The target was a MarR family transcriptional regulator from Alphaproteobacteria.

Target sequence: MQDGNRLSREVGRAARHFTRTLQIRLTQYGVSIGQWSFLRALWLEDGLSQRELSKRVGLTEPTTHSALQKLEDRGLITRRTMTGNNRRLHSFLTEEGKALKPVLEPLTLEVDEVAVRGLEPAQQVALQEALEAVIENLKADEAAAAERGLRVPPTRERE

Starting minibinder: NEARLAKLQALKVSLVNQMLRALKKIRHLKEKYGPNDGELAAMYDRQTQRAKDFYNGKIARVDQMKAAVRAQ

The predicted pose of the binder on its target:
């Protein structure tokens, strides 16, 4: 991994393995990675509209609608319209959906612990700081491209 | 230790599923009877919290047992 062109490839591979490792654990509870992403957004802020959820998770509105339907079918959320906008659904956690938070949120900590096994604490800190700096550089480049009028894709990167 | 951890994980999944079923039943009762009787709605809220406490307590004990097995 001495080639600079390989940094983005290896980061991408790592991201996919983080996701697979979490997905394996989520599957035991019958929760997909997509469902997890929407539950996590709602645990942070309940009552979000479909559009807000789509934006936060970085999925299209049709994909978001399908995922939210599945969550509602499982009894983890309810969806209802708000006053003055009968075409826009807002999603609210049920008690079942709330009860999953302390069960599922620690799974990301388990994944992180597995991922950094064998790294010293200083290496773990350095890795996180380096990734944050990389992310900020790429965000800055995107902003600069938008200022020059280059086309910026509307879809956000998934977590 | 792998077999013991797998058994404990299966127990944890079972307890989570039991909790979700209990919470769903209480929610349906609250939806059916709670809108017309505030005291009943409050009773169902207490039942919900009691169910969460009961199952979270059991789940926490299973997590402790898993941690103990991993430490061996």
């Amino acid at each position: 991994m001495q080639d600079g062109n390989r940094l983005s490839r290896e980061v991408g591979r790592a991201a996919r393995h983080f996701t697979r490792t979490l997905q394996i654990r989520l599957t035991q509870y019958g929760v997909s990675i997509g469902q997890w992403s929407f539950l996590r957004a709602l645990w942070l802020e309940d009552g979000l509209s479909q559009r807000e959820l789509s934006k936060r998770v970085g999925l299209t509105e049709p994909t978001t609608h399908s995922a939210l339907q599945k969550l509602e079918d499982r009894g983890l959320i309810t969806r209802r319209t708000m006053t003055g906008n009968n075409r826009r659904l807002h999603s609210f956690l049920t008690e079942e959906g709330k009860a999953l938070k302390p069960v599922l949120e620690p799974l990301t900590l388990e994944v992180d612990e597995v991922a950094v096994r064998g790294l010293e604490p200083a290496q773990q800190v350095a890795l996180q700081e380096a990734l944050e700096a990389v992310i900020e550089n790429l965000k800055a480049d995107e902003a600069a491209a938008a200022e020059r009028g280059l086309r910026v894709p509307p879809t956000r990167e998934r977590e | 230790n792998e077999a013991r951890l797998a058994k404990l994980q299966a127990l944890k999944v079972s307890l989570v599923n039991q909790m979700l079923r209990a919470l769903k039943k209480i929610r349906h009762l609250k939806e059916k009877y709670g809108p017309n009787d505030g005291e009943l709605a409050a009773m169902y809220d207490r039942q919900t919290q009691r169910a969460k406490d009961f199952y979270n307590g059991k789940i926490a004990r299973v997590d402790q047992m898993k941690a103990a097995v991993r430490a061996q």

All structures and binding effects described here were computed, not measured.

Trial 1 made Val13Ile and Leu23Phe in the binder's first helix. Val13 had rested on the target's Gln28 and Tyr29, and Leu23 on its Glu96. Carrying both edits, the binder was predicted to bind less well than the starting design. It could not be placed reliably, perhaps because one or both larger side chains fitted poorly.

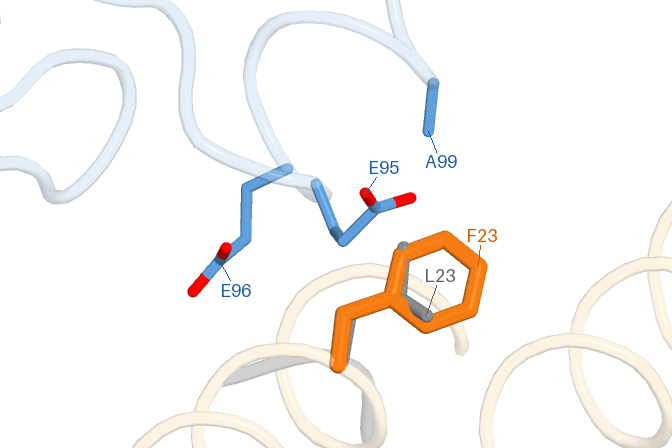
Leu23Phe near target Glu95, Glu96 and Ala99, with the old side chain gray, the new one orange and target residues blue. These views use one predicted model apiece and draw its polar contacts as dashes; the discussion ignores those that don't recur across predictions.

Trial 2 made Lys12Leu and Leu20Arg, also in the first helix. Lys12 had grazed the target's Tyr29, while Leu20 lay against its Glu96 and Leu100. The complex was expected to form far less readily, and its arrangement was uncertain. A charge beside the target's leucine may have been costly, though either edit could have been responsible.

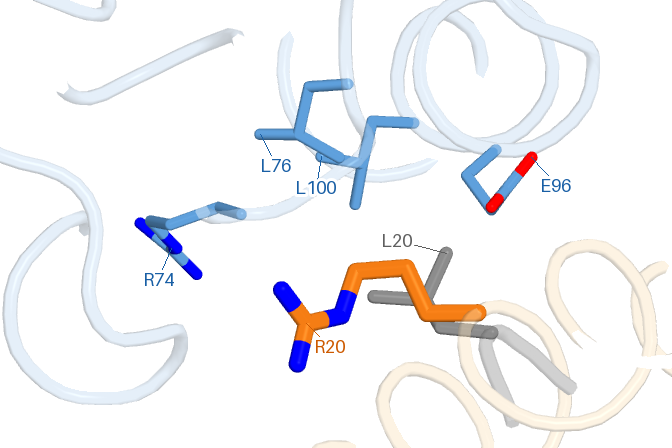
Leu20Arg overlaid on the earlier pose, near target Arg74, Glu96 and Leu100.

Trial 3 combined Asp37Ser in the binder's loop with Ile59Met in its second helix. Neither original residue had touched the target consistently. The pair was computed to be favorable for binding and was kept. Ser37 stayed out of contact, but Met59 reached the target's Val103. Methionine's longer nonpolar chain plausibly added packing, although the two edits were not separated.

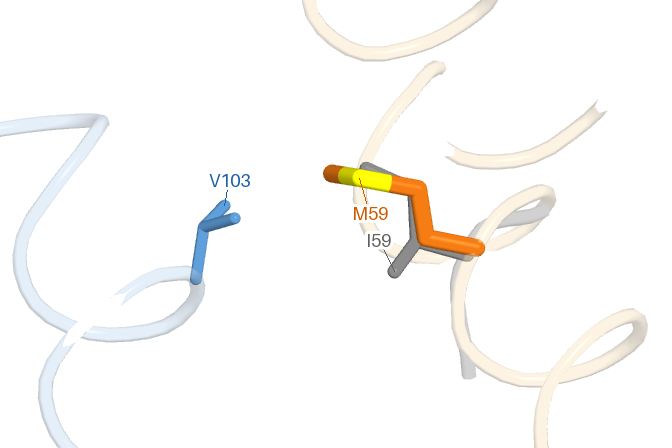
Ile59Met with target Val103.

Trial 4 made Lys24Arg in the first helix and Arg50Lys in the second. Lys24 had only brushed the target's Glu96, and Arg50 had no lasting contact. The variant was modelled as tighter than the best design so far, and both edits were carried forward. Charges and contacts stayed essentially the same, leaving the gain unexplained.

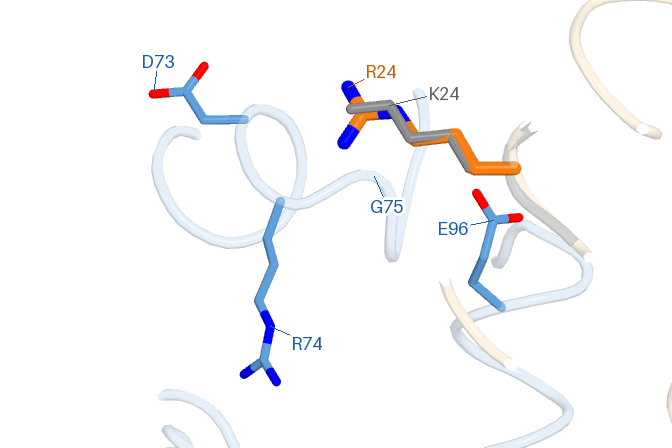
Lys24Arg near target Asp73, Arg74 and Glu96.

Trial 5 made Leu23Arg and Arg24Gln. The binder's Leu23 had pressed against the target's Glu96, which Arg24 only skimmed. With these edits, predicted binding was greatly impaired, and no dependable pose emerged. An arginine near a glutamate can look attractive, but position 23 may have needed leucine's compact nonpolar shape. The loss of Arg24 could also have contributed.

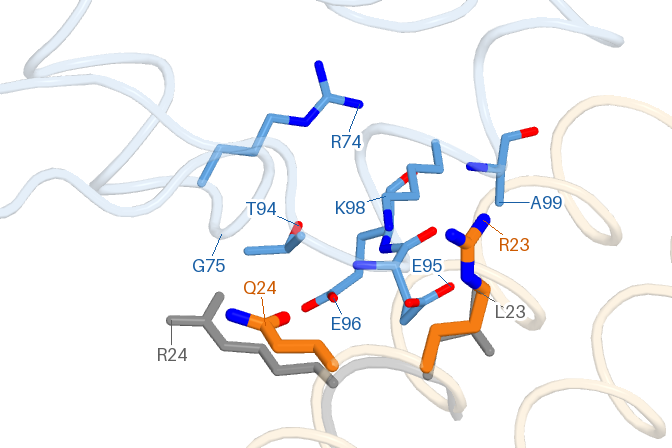
Leu23Arg and Arg24Gln overlaid on the earlier pose, near target Arg74, Glu95 and Glu96.

Trial 6 made Lys12Arg and Val16Phe. The binder's Lys12 had lightly touched the target's Tyr29, and Val16 sat against its Tyr29 and Val103. The modelled complex formed much less readily, with no well-defined geometry. A phenyl ring might have crowded the space that valine filled, but the blame could not be assigned to either edit.

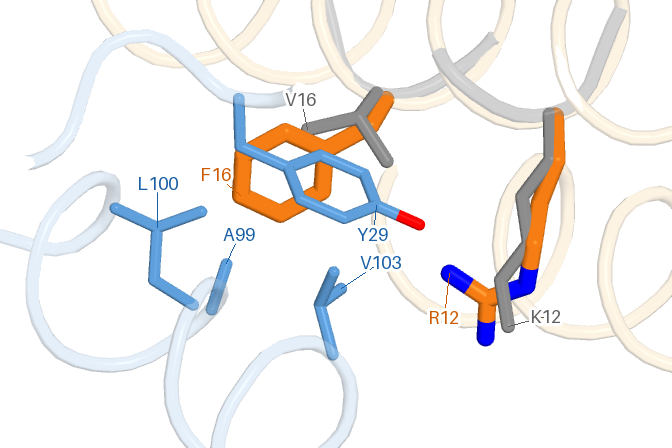
Val16Phe and Lys12Arg overlaid on the earlier pose, near target Tyr29, Leu100 and Val103.

Trial 7 made Met19Leu and Leu20Glu in the first helix. Met19 had covered the target's Ala99, and Leu20 its Glu96 and Leu100. Together the edits were strongly unfavorable for predicted binding, and the binder's placement became unreliable. Glu20 would have brought a negative charge next to Glu96 and removed nonpolar packing, a plausible cost whatever Leu19 did.

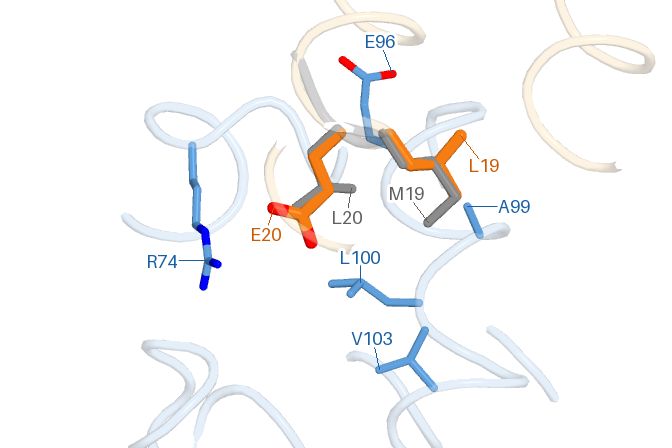
Leu20Glu and Met19Leu overlaid on the earlier pose, near target Glu96, Ala99 and Leu100.

Trial 8 made Leu23Asn alone, replacing a binder leucine that leaned on the target's Glu96. The variant was predicted to be far looser than the best design so far. Asn23 still met Glu96, so contact by itself was not enough. Leucine probably suited the nonpolar stem of the glutamate better than a polar amide did, and asparagine also tends to weaken helices.

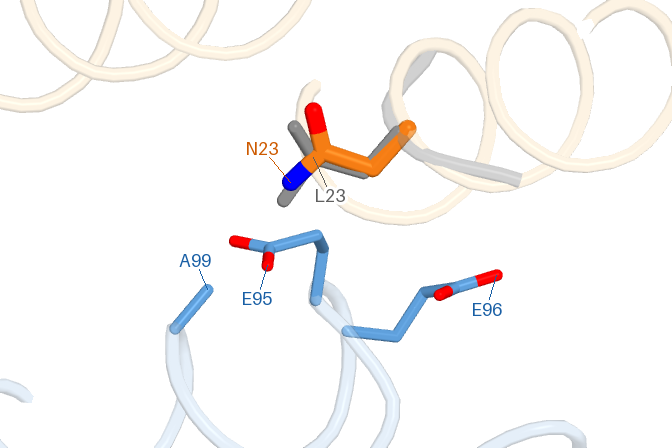
Leu23Asn near target Glu95, Glu96 and Ala99.

Trial 9 made Arg27Lys near the end of the first helix. Arg27 had lain against the target's Thr94 and Glu96 and formed a salt bridge with the latter. Carrying lysine, the binder was much weaker in computed binding and had no trustworthy pose. Since the charge was preserved, arginine's reach and its flat guanidinium group, which can donate several hydrogen bonds, probably mattered.

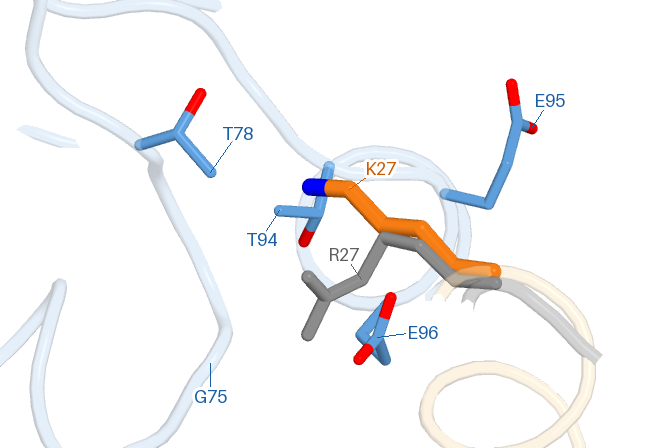
Arg27Lys overlaid on the earlier pose, near target Thr94, Glu95 and Glu96.

Trial 10 made Lys12Ile and Val16Met. The binder's Lys12 had been at the fringe of the target's Tyr29, and Val16 had contacted its Tyr29 and Val103. The complex was expected to assemble far less readily, and the binder found no convincing position. Both replacements were nonpolar, which suggested that hydrophobicity alone did not satisfy this patch.

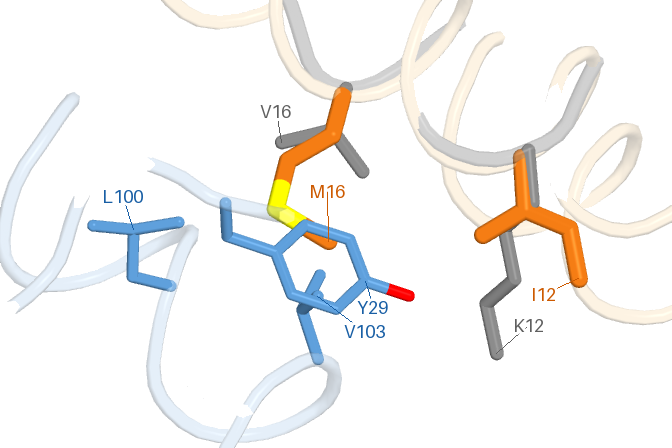
Val16Met and Lys12Ile overlaid on the earlier pose, near target Tyr29, Leu100 and Val103.

Trial 11 made Lys12Arg on its own, changing the binder residue that just reached the target's Tyr29. The edit was computed to be highly unfavorable for binding and left the pose uncertain. Lysine's slight contact did not explain this sensitivity. The edit could by itself have accounted for trial 6, so that trial said little about Phe16.

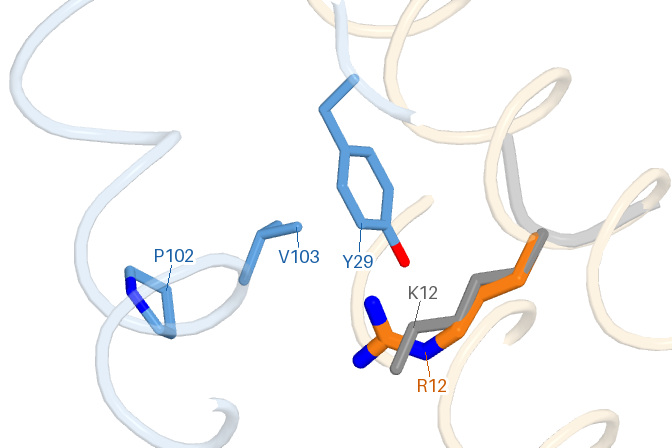
Lys12Arg overlaid on the earlier pose, near target Tyr29, Pro102 and Val103.

Trial 12 made Arg24Lys and Met59Ile, restoring two of the binder's starting residues. Arg24 had grazed the target's Glu96, and Met59 had rested on its Val103. The variant was modelled as looser than the best design so far. Lys24 made fuller contact with Glu96, while Ile59 lost Val103. This was consistent with a useful methionine contact, without isolating it.

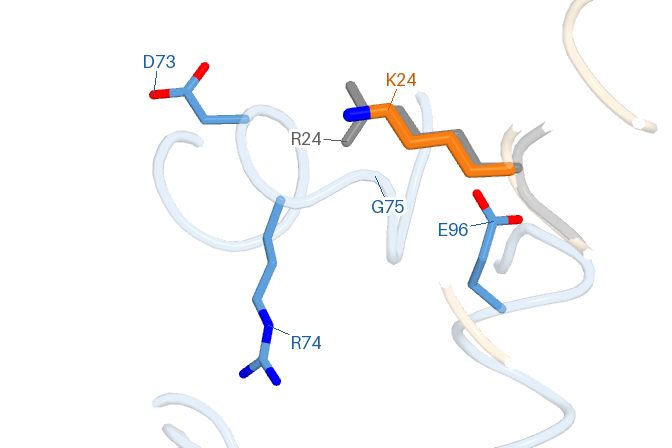
Arg24Lys near target Asp73, Arg74 and Glu96.

Trial 13 made Arg27Asn and Met59Leu. The binder's Arg27 had touched the target's Thr94 and paired with its Glu96, while Met59 met its Val103. With both edits, predicted binding was severely impaired and no pose was dependable. Short, neutral asparagine could not have kept the salt bridge, a likely cause that left the effect of Leu59 unknown.

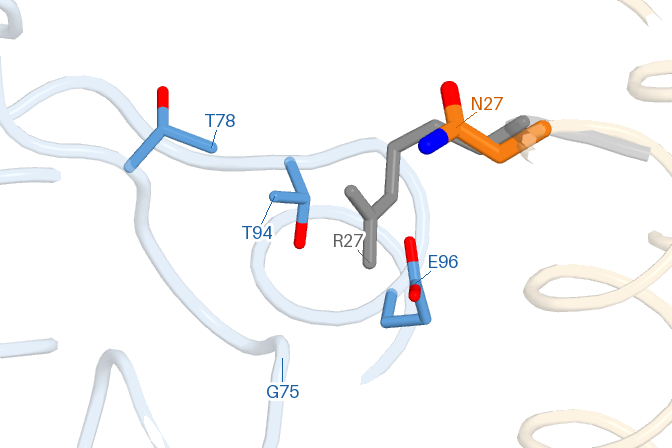
Arg27Asn overlaid on the earlier pose, near target Thr94 and Glu96.

Trial 14 made Asn56Tyr in the second helix, where the asparagine had made no consistent contact with the target. The complex was predicted to form more readily, and the edit was kept. Tyr56 lay on the target's Ala99 and Pro102 and hydrogen-bonded to the Ala99 backbone. The binder's Lys52 also gained contact with Ala99. Tyrosine seemed to suit this spot by offering a ring for small nonpolar residues and a hydroxyl for the backbone.

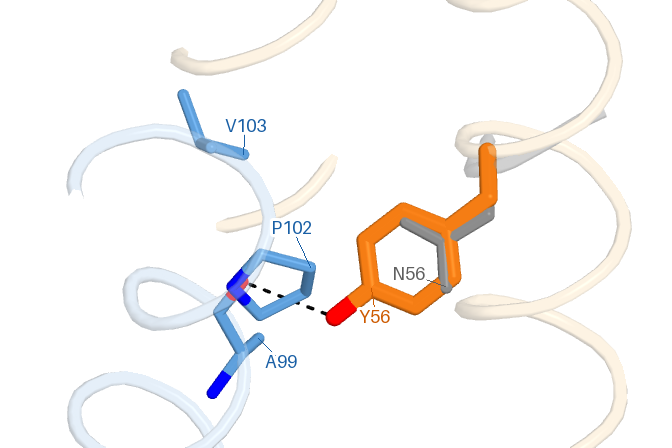
Asn56Tyr near target Ala99, Pro102 and Val103.

Trial 15 made Tyr56Glu, replacing the binder residue that covered the target's Ala99 and Pro102 and bonded to the Ala99 backbone. The edit was very unfavorable for modelled binding. Glu56 only skimmed Pro102, the hydrogen bond disappeared, and the binder's Lys52 lost Ala99. A carboxylate was probably a poor match for this nonpolar surface.

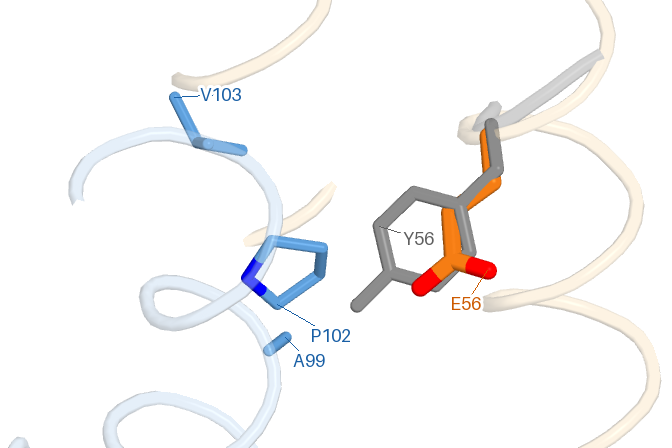
Tyr56Glu near target Ala99, Pro102 and Val103.

Trial 16 made Leu23Ala and Tyr56Ala, one edit in each helix. Leu23 had packed against the target's Glu96, and Tyr56 had engaged its Ala99 and Pro102. The variant was expected to be much looser than the best design so far, and it could not be positioned reliably. Two methyl groups presumably left too much surface uncovered.

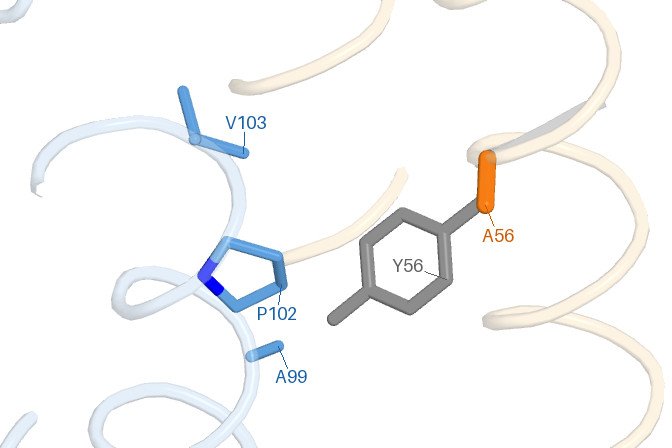
Tyr56Ala overlaid on the earlier pose, near target Ala99, Pro102 and Val103.

Trial 17 made Arg24Pro and Arg27Ala. The binder's Arg24 had brushed the target's Arg74 and Glu96, while Arg27 touched its Thr94 and held the salt bridge to Glu96. Carrying these edits, the binder was greatly impaired in computed binding, with no clear pose. Alanine could not form the bridge and proline tends to break helices, so either might have sufficed.

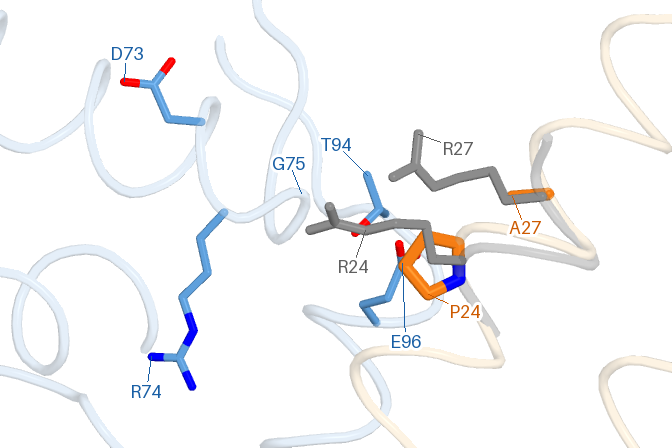
Arg27Ala and Arg24Pro overlaid on the earlier pose, near target Arg74, Thr94 and Glu96.

Trial 18 made Gln9Leu and Val16Met in the first helix. Gln9 had hydrogen-bonded to the target's Gln28 and Tyr29, and Val16 had sat against its Tyr29 and Val103. The complex was predicted to form far less readily, and its structure was uncertain. Leucine's side chain could not supply those hydrogen bonds, and methionine may have fitted poorly, but their effects were not separated.

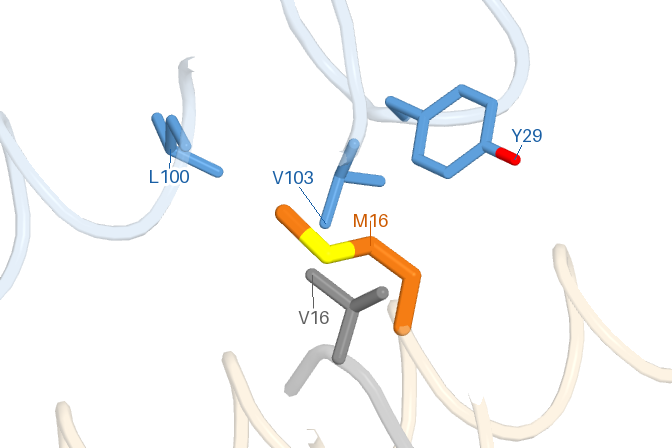
Val16Met near target Tyr29, Leu100 and Val103.

The best design overall came from trial 14 and carried Lys24Arg, Asp37Ser, Arg50Lys, Asn56Tyr and Ile59Met. It was predicted to bind far better than the start, with a confidently modelled interface.

Final minibinder: NEARLAKLQALKVSLVNQMLRALRKIRHLKEKYGPNSGELAAMYDRQTQKAKDFYYGKMARVDQMKAAVRAQ

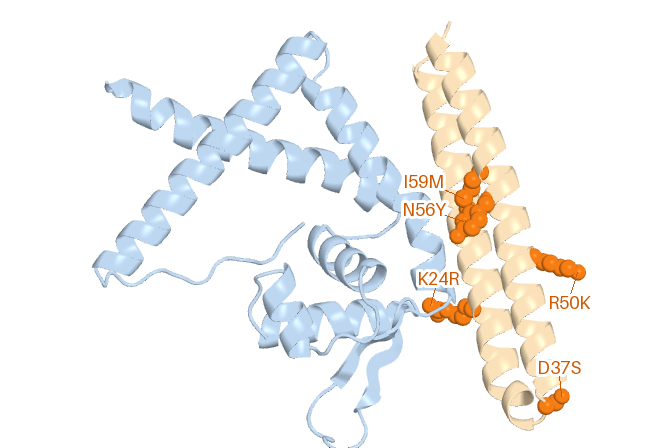
The final complex, with the target pale blue, the binder pale orange and side chains that differ from the start as orange spheres.

Against this target, the predictions favored keeping the contact face of the binder's first helix and extending the contacts of the second. Single edits supported arginine at binder position 27 and leucine at 23, both against the target's Glu96. They also supported tyrosine at 56, over the target's Ala99 and Pro102, and lysine over arginine at 12.

Evidence for the remaining binder positions came from paired edits or contacts alone. The favored design had polar Gln9 bonding to the target's Gln28 and Tyr29, and small nonpolar Val13 and Val16 around that tyrosine. Nonpolar Met19, Leu20 and Met59 covered the target's Ala99, Leu100 and Val103, respectively. The binder's Thr48 and Lys52 met the target's Glu95, the lysine through a salt bridge, and neither was varied.

The predictions argued against a polar residue at 23 or an acidic one at 56 and, less directly, against charge at 20, larger side chains at 13 or 16, and proline within the helix. Even exchanging lysine and arginine was costly to predicted binding at 12 and 27, so matching the charge was no guarantee of matching the fit.